The target was a bacterial Cro/CI family transcriptional regulator.

Target sequence: METLGGKLRALRLAKNLTLQQVAKQAHCTAAHLSQIENDKASPSIATLKKIAAVLEARIVDFFDDETDEDPVVLDPSQWVRVSLPRWKADIKQMVRMVKHRHMQPFYTVIQPGGGAKEDYHHVGEEFGLVLEGELTLRLGDNVYQVPAGSSFYYSSTQPHAWTNEAKQPCRLVWVVTPPSW

Starting binder sequence: MDIEELAKEAIEMDDEDAKDLLLDFLEEQKEENKLEVSDGTLEDGADIILQFIEEGRSEKQLVSMLKAVKIHLAKDPLDFISIFIFFKVKFQ

This is the structural model for those sequences.
């Protein structure tokens, strides 16, 4: 299994960035970053967050050295559920791992009056399909109604939020790329 | 209260008291680090941590999650969700 320094070096090289470019944006020296990449220094968590942000990586990607490979087919009982009572929503990740993957798929149920309470934005794109009910999608200053059977797609760099303003549950499948959750 | 004591106590409390304790912890982190997070985001965080407890996770697993949350509290609410998903997969 690759070390933390090896993982950081691989990500940096994959993005065609120099030590100086990453170090400048992460507010550390190129010498320090070189030591971290060669496992001769351990970064603080704060420094690791800054480096990860420059490399567009999730910090959780550096904590999982022994995760089993996902099966090709997962039963819904194996999905990873997060309930958000304030959102009146259940969000289920339909894969166990997203390490080294480009897509993060979700199945989500939003009860009437539920949904995200704040606008979001992040690097990437989102695609979804409403299976049941209706989704109100807010993108910047625009509002869209997405009925069952309709899909949606947008750049996540726009502020966005989902709500269910109907009287029945909204069920949808959606995918984030790159994984950002 | 330190994270180890917090984890031990939150596991033994009923949900209502555990949520209050977890929310106090998150509010303390907000104040200590001068973070610009909404009260709603802190409540969402407490609810997620409570779900971790309700799933019967060990004290050690909860300590690991709380340490990660302390590190990531300064971000938007999606940081809580990604941390929670990571630990649910790791400790299944």
């Amino acid at each position: 299994m690759e070390t933390l320094g090896g993982k950081l070096r691989a990500l940096r090289l994959a993005k065609n960035l120099t030590l100086q470019q990453v170090a400048k944006q992460a507010h550390c020296t190129a010498a320090h970053l070189s030591q971290i990449e060669n496992d001769k220094a351990s970064p603080s968590i704060a420094t690791l967050k800054k480096i990860a942000a420059v490399l567009e990586a999730r910090i959780v990607d550096f904590f999982d050295d022994e995760t089993d490979e996902d099966p090709v087919v997962l039963d819904p009982s194996q999905w990873v559920r997060v309930s958000l009572p304030r959102w009146k929503a259940d969000i289920k990740q339909m894969v166990r791992m997203v390490k080294h993957r480009h897509m993060q798929p979700f199945y989500t149920v939003i009860q009437p009056g539920g949904g995200a309470k704040e606008d979001y934005h992040h690097v990437g794109e989102e695609f979804g399909l409403v299976l049941e009910g209706e989704l109100t999608l807010r993108l910047g200053d625009n509002v869209y109604q997405v009925p069952a059977g309709s899909s949606f797609y947008y750049s996540s760099t726009q502020p966005h939020a989902w709500t269910n303003e109907a009287k029945q549950p909204c069920r949808l499948v959606w995918v984030v790329t790159p994984p950002s959750w | 209260m330190d994270i180890e004591e917090l984890a031990k106590e939150a596991i033994e409390m009923d949900d209502e008291d555990a949520k209050d304790l977890l929310l106090d912890f998150l509010e303390e982190q907000k104040e200590e680090n001068k973070l610009e997070v909404s009260d709603g985001t802190l409540e969402d965080g407490a609810d997620i941590i409570l779900q971790f407890i309700e799933e019967g996770r060990s004290e050690k697993q909860l300590v690991s999650m709380l340490k990660a949350v302390k590190i990531h509290l300064a971000k938007d609410p999606l940081d809580f969700i990604s941390i929670f998903i990571f630990f649910k997969v790791k400790f299944q």

All structures and changes in binding described here were predicted, not measured.

## Candidate 1: E36→K, G40→S

In the starting design, the first reference, loop residue E36 had no steady target contact, while the backbone of G40, in helix 3, hydrogen-bonded to target R86. All told, the variant was predicted to bind more weakly. It could not be placed reliably on the target, so no contacts explained the loss.

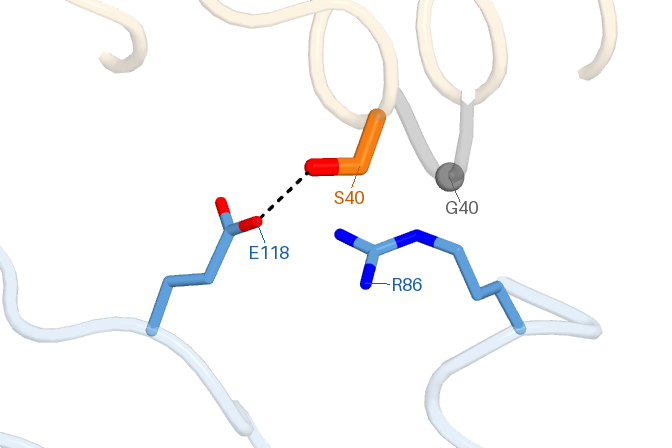
G40→S beside target R86 and E118, with the old side chain gray, the new one orange and target residues blue. The close-ups each come from a single predicted structure, whose polar contacts are dashed; the discussion ignores those that don't recur across predictions.

## Candidate 2: S38→N, D44→N

Loop residue S38 had hydrogen-bonded to target E118, and D44, in helix 3, had formed a salt bridge with target R86 and a hydrogen bond with target W87. Predicted affinity decreased sharply against the reference. The pose was uncertain, but losing the charge that paired with R86 was a plausible cause.

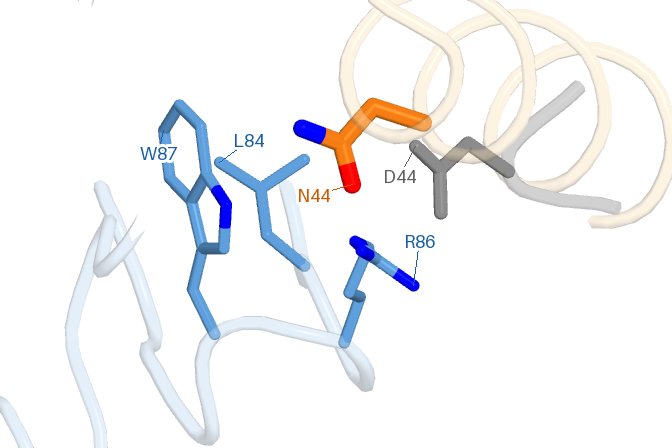
D44→N with target L84, R86 and W87.

## Candidate 3: L73→G

L73 sat in a binder loop without a steady target partner. In silico, affinity improved, and this candidate became the reference. G73 only grazed target K49, but binder E43, A68 and P77 gained contact with target R86, F63 and W87, respectively. A smaller, more flexible residue may have let the nearby helices settle closer.

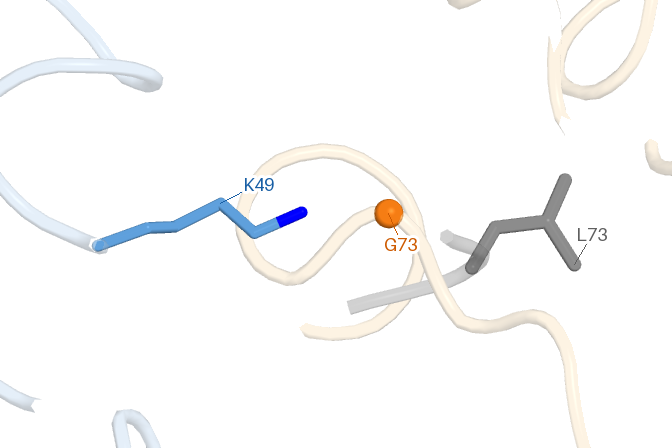
L73→G near target K49, with the old binder overlaid on the new pose.

## Candidate 4: Q51→T, F86→I

Q51, in helix 3, had rested on target S83 and hydrogen-bonded to its backbone; F86, in helix 5, had lain against target V60, F63 and D64. The prediction: a far worse binder. T51 scarcely reached S83, and I86 lost D64. Shorter reach at either position could have been responsible.

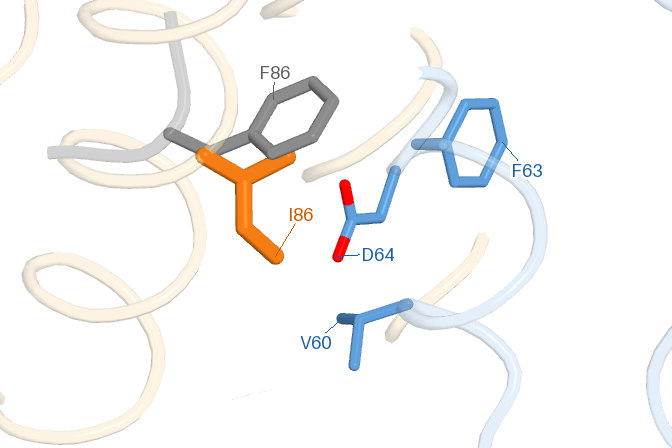
F86→I with target V60, F63 and D64.

## Candidate 5: F86→L, Q92→E

F86 had touched target V60, F63 and D64, and the binder's terminal Q92 had hydrogen-bonded to target R96. Overall, the variant bound more weakly in the model. E92 formed a salt bridge with R96, but L86 kept only D64. The charge pair apparently could not offset the lost hydrophobic packing.

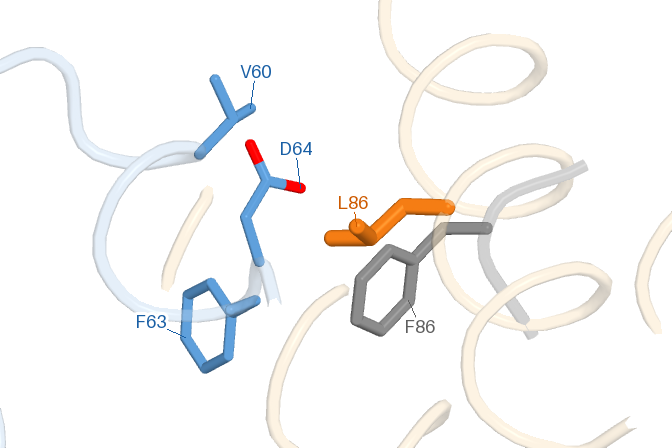
F86→L with target V60, F63 and D64.

## Candidate 6: I85→L, F87→R

In helix 5, I85 had nestled against target V80, V82 and Q93, and F87 against target F63. Computed affinity fell steeply from the reference. The pose shifted, L85 lost Q93, and R87 traded F63 for a salt bridge with target E66. Binder A68, I81 and S82 also lost contacts, suggesting a poorer overall fit.

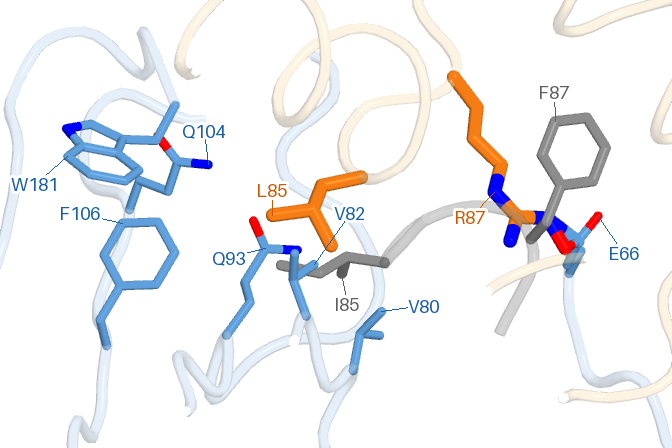
I85→L and F87→R with target E66, V80, V82 and Q93.

## Candidate 7: I85→Q

This edit changed only I85, the neighbor of target V80, V82 and Q93. In silico, affinity declined greatly relative to the reference. Q85 touched the same residues, and binder V89 gained target M97, so contacts alone did not explain it. Burying a polar amide against valines was probably costly.

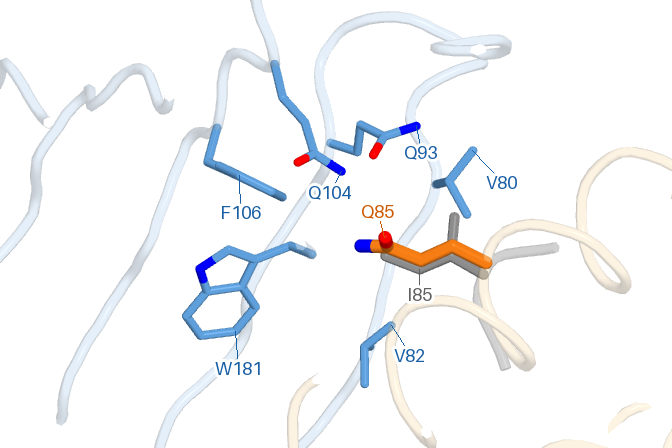
I85→Q with target V80, V82 and Q93.

## Candidate 8: I81→K, I85→Y

In helix 5, I81 had contacted target V82, L84 and W181, and I85 target V80, V82 and Q93. The modelled result: a much worse binder. K81 kept only W181, which Y85 also reached, while binder A68, P77 and L78 lost contacts. A charge and a bulky ring likely fitted this hydrophobic patch poorly, though their effects were not separated.

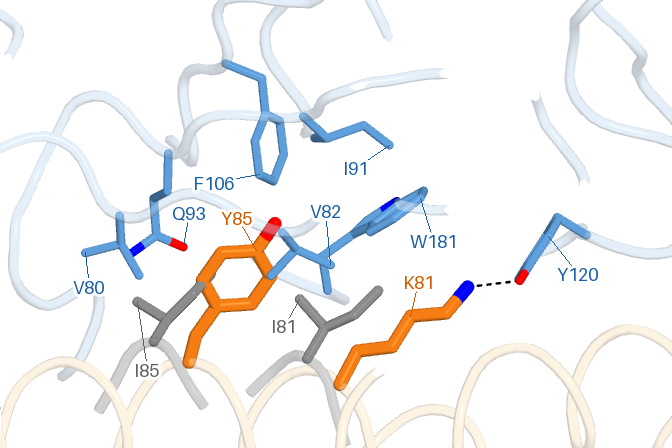
I81→K and I85→Y with target V80, V82, Q93 and W181.

## Candidate 9: E59→Q, F86→H

E59, in helix 4, had made no lasting target contact, whereas F86 had covered target V60, F63 and D64. On balance, the variant was expected to bind more weakly. Q59 stayed unengaged; H86 hydrogen-bonded to D64 but left V60 and F63. The smaller, more polar ring was the likelier cause.

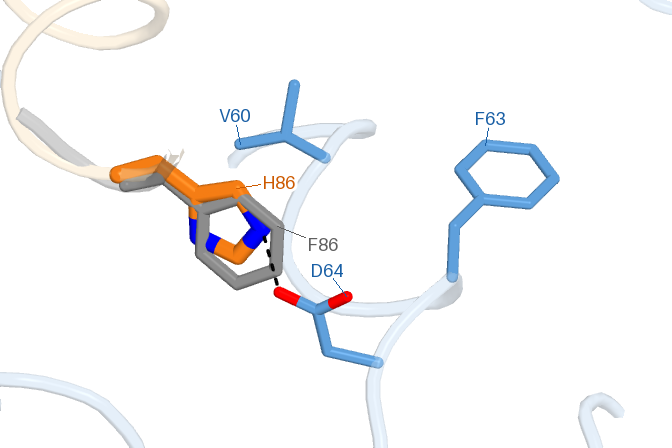
F86→H with target V60, F63 and D64.

## Candidate 10: G40→W, E43→W

Both helix 3 residues had engaged target R86, G40 by a backbone hydrogen bond and E43 by packing. Predicted affinity dropped far below the reference. W40 leaned on R86 without the hydrogen bond, W43 found no steady partner, and binder P77 and S82 lost contacts. The large rings may have disturbed how the binder sat.

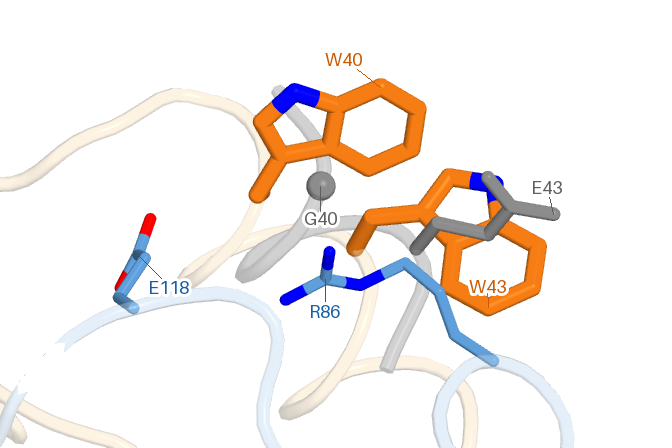
G40→W and E43→W with target R86 and E118.

## Candidate 11: S82→D, F86→Y

In helix 5, S82 had hydrogen-bonded to the backbone of target W181, and F86 had met target V60, F63 and D64. In silico, affinity improved, and both edits joined L73→G in the reference.

D82 kept the W181 bond and added hydrogen bonds to target Q104 and S180, while Y86 lay against target M97 and W181. Nearby, binder H72, P77 and L78 gained target W181, Y120 and F106, respectively, although some contacts elsewhere lapsed. The richer polar network plausibly helped, with tyrosine preserving aromatic packing, but neither edit was tested alone.

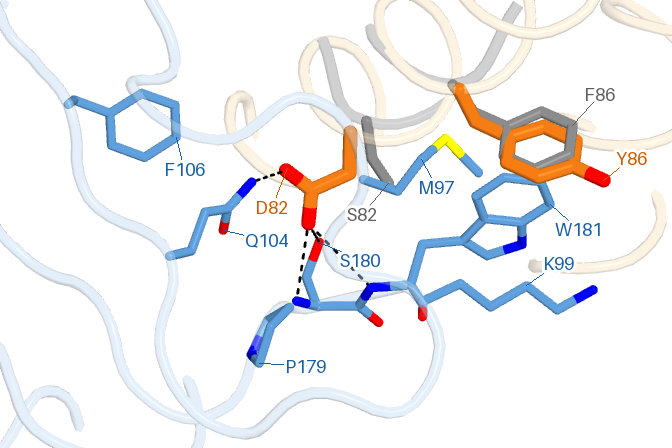
S82→D and F86→Y with target M97, Q104, S180 and W181.

## Candidate 12: I71→L, D76→N

I71, in helix 4, had lacked a steady partner, and loop residue D76 had only brushed target Y120, H121 and H122. The prediction: a better binder, so both edits were carried into the reference. L71 reached target L48 and I59, N76 settled on Y120, and binder K90 gained target D64. Leucine's different branching may have suited that hydrophobic patch, and a neutral amide may have approached the tyrosine more easily.

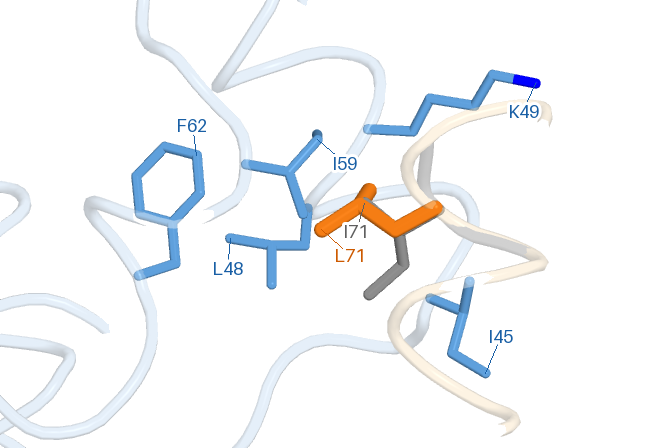
I71→L with target L48 and I59, the old binder overlaid on the new pose.

## Candidate 13: I83→L, Y86→Q

In helix 5, I83 had touched target W181. Y86 by then had spanned target V60, F63, M97 and W181 and hydrogen-bonded to the backbone of target D64. All told, the variant was predicted to bind more weakly. L83 retained W181, but Q86 held no steady contact, which pointed to the missing ring as the likely cause.

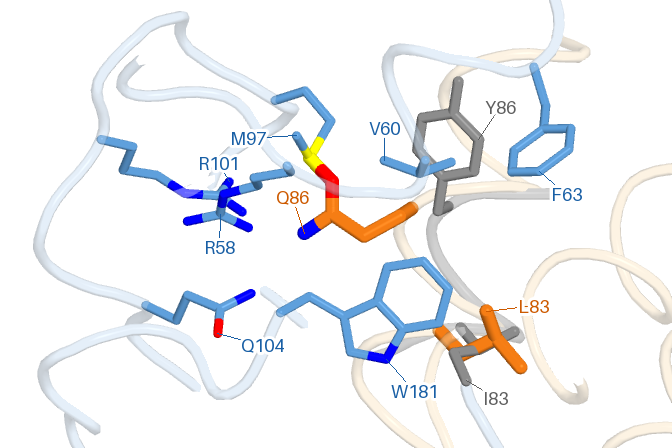
I83→L and Y86→Q with target V60, F63, M97 and W181.

## Candidate 14: D82→I, Q92→E

D82 had hydrogen-bonded to target Q104 and S180 and rested on target W181; Q92 had just skimmed target R96. Computed affinity was roughly maintained, and the reference stayed. I82 packed against target V98, Q104, P179, S180 and W181, and E92 formed a salt bridge with R96. These gains may have balanced the lost hydrogen bonds and reduced packing by binder A68, I83 and Y86.

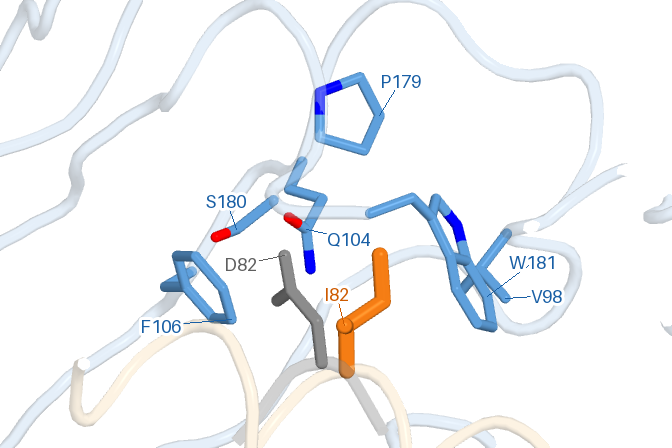
D82→I with target V98, Q104, P179, S180 and W181.

## Candidate 15: T41→H, D82→L

T41, in helix 3, had lightly touched target R86, while D82 had engaged target Q104, S180 and W181. In silico, affinity declined relative to the reference. H41 met target E118 and Y120, and L82 met target V60, S180 and W181, but binder A68 and I81 lost packing. The new contacts seemingly failed to repay those losses and the aspartate's hydrogen bonds.

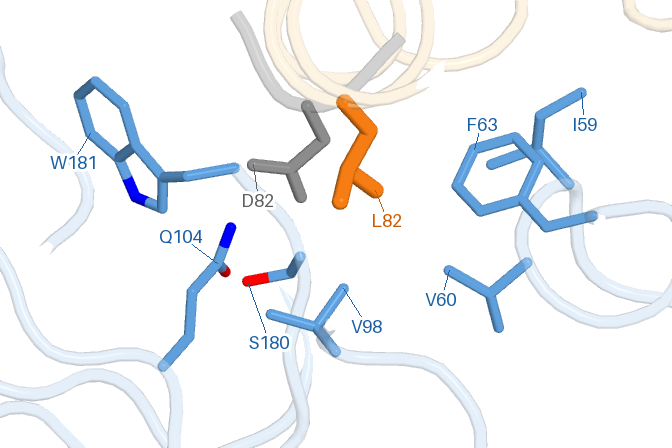
D82→L with target V60, Q104, S180 and W181.

## Candidate 16: L78→N, F87→Q

In helix 5, L78 had sat among target F106, H122, V176 and S180, and F87 against target F63 and W181. The computed verdict: a far worse binder. N78 hydrogen-bonded to H122 and, through its backbone, to S180, while Q87 disengaged. Polar bonds were probably a poor substitute for buried hydrophobic surface.

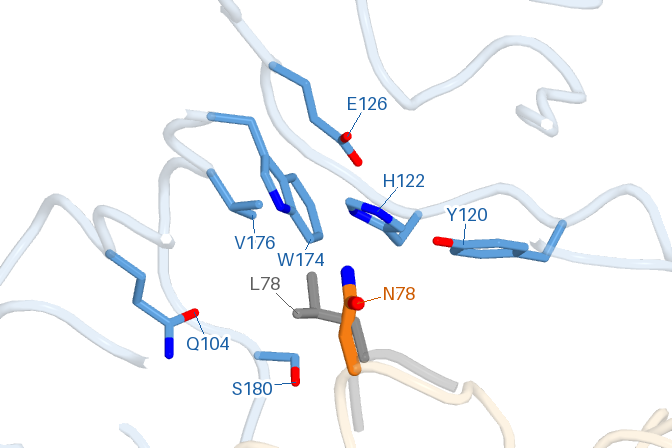
L78→N with target H122, V176 and S180.

## The resulting design

Candidate 12 was the best overall, carrying I71→L, L73→G, D76→N, S82→D and F86→Y. It was predicted to bind far better than the start, with a confidently modelled interface.

Final binder sequence: MDIEELAKEAIEMDDEDAKDLLLDFLEEQKEENKLEVSDGTLEDGADIILQFIEEGRSEKQLVSMLKAVKLHGAKNPLDFIDIFIYFKVKFQ

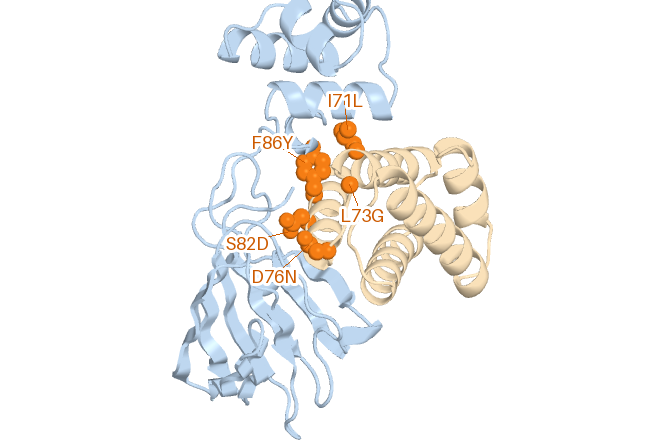
The final complex, with the target pale blue, the binder pale orange and side chains that differ from the start as orange spheres.

## What the predictions favored

Binder helix 5 carried most of the interface. The predictions favored aliphatic side chains at L78, I81 and I85, facing target V80, V82, L84, F106 and V176, and aromatic rings at Y86 and F87, facing target F63 and W181. Binder position 82 suited an aspartate bonded to target Q104 and S180, although isoleucine did about as well alongside Q92→E.

In helix 3, they favored keeping a small G40 and an acidic D44 against target R86. Around the loop after helix 4, they favored G73, the only gain traced to a single edit, and the pair L71 and N76.

The clearest thing to avoid was glutamine at binder position 85, where leucine and tyrosine also appeared in much weaker predicted binders. On the evidence of paired edits, the predictions also disfavored enlarging G40, neutralizing D44, placing polar or charged residues at 78, 81 or 87, and giving up phenylalanine or tyrosine at 86. New salt bridges and hydrogen bonds generally did not compensate for losing the main hydrophobic contacts.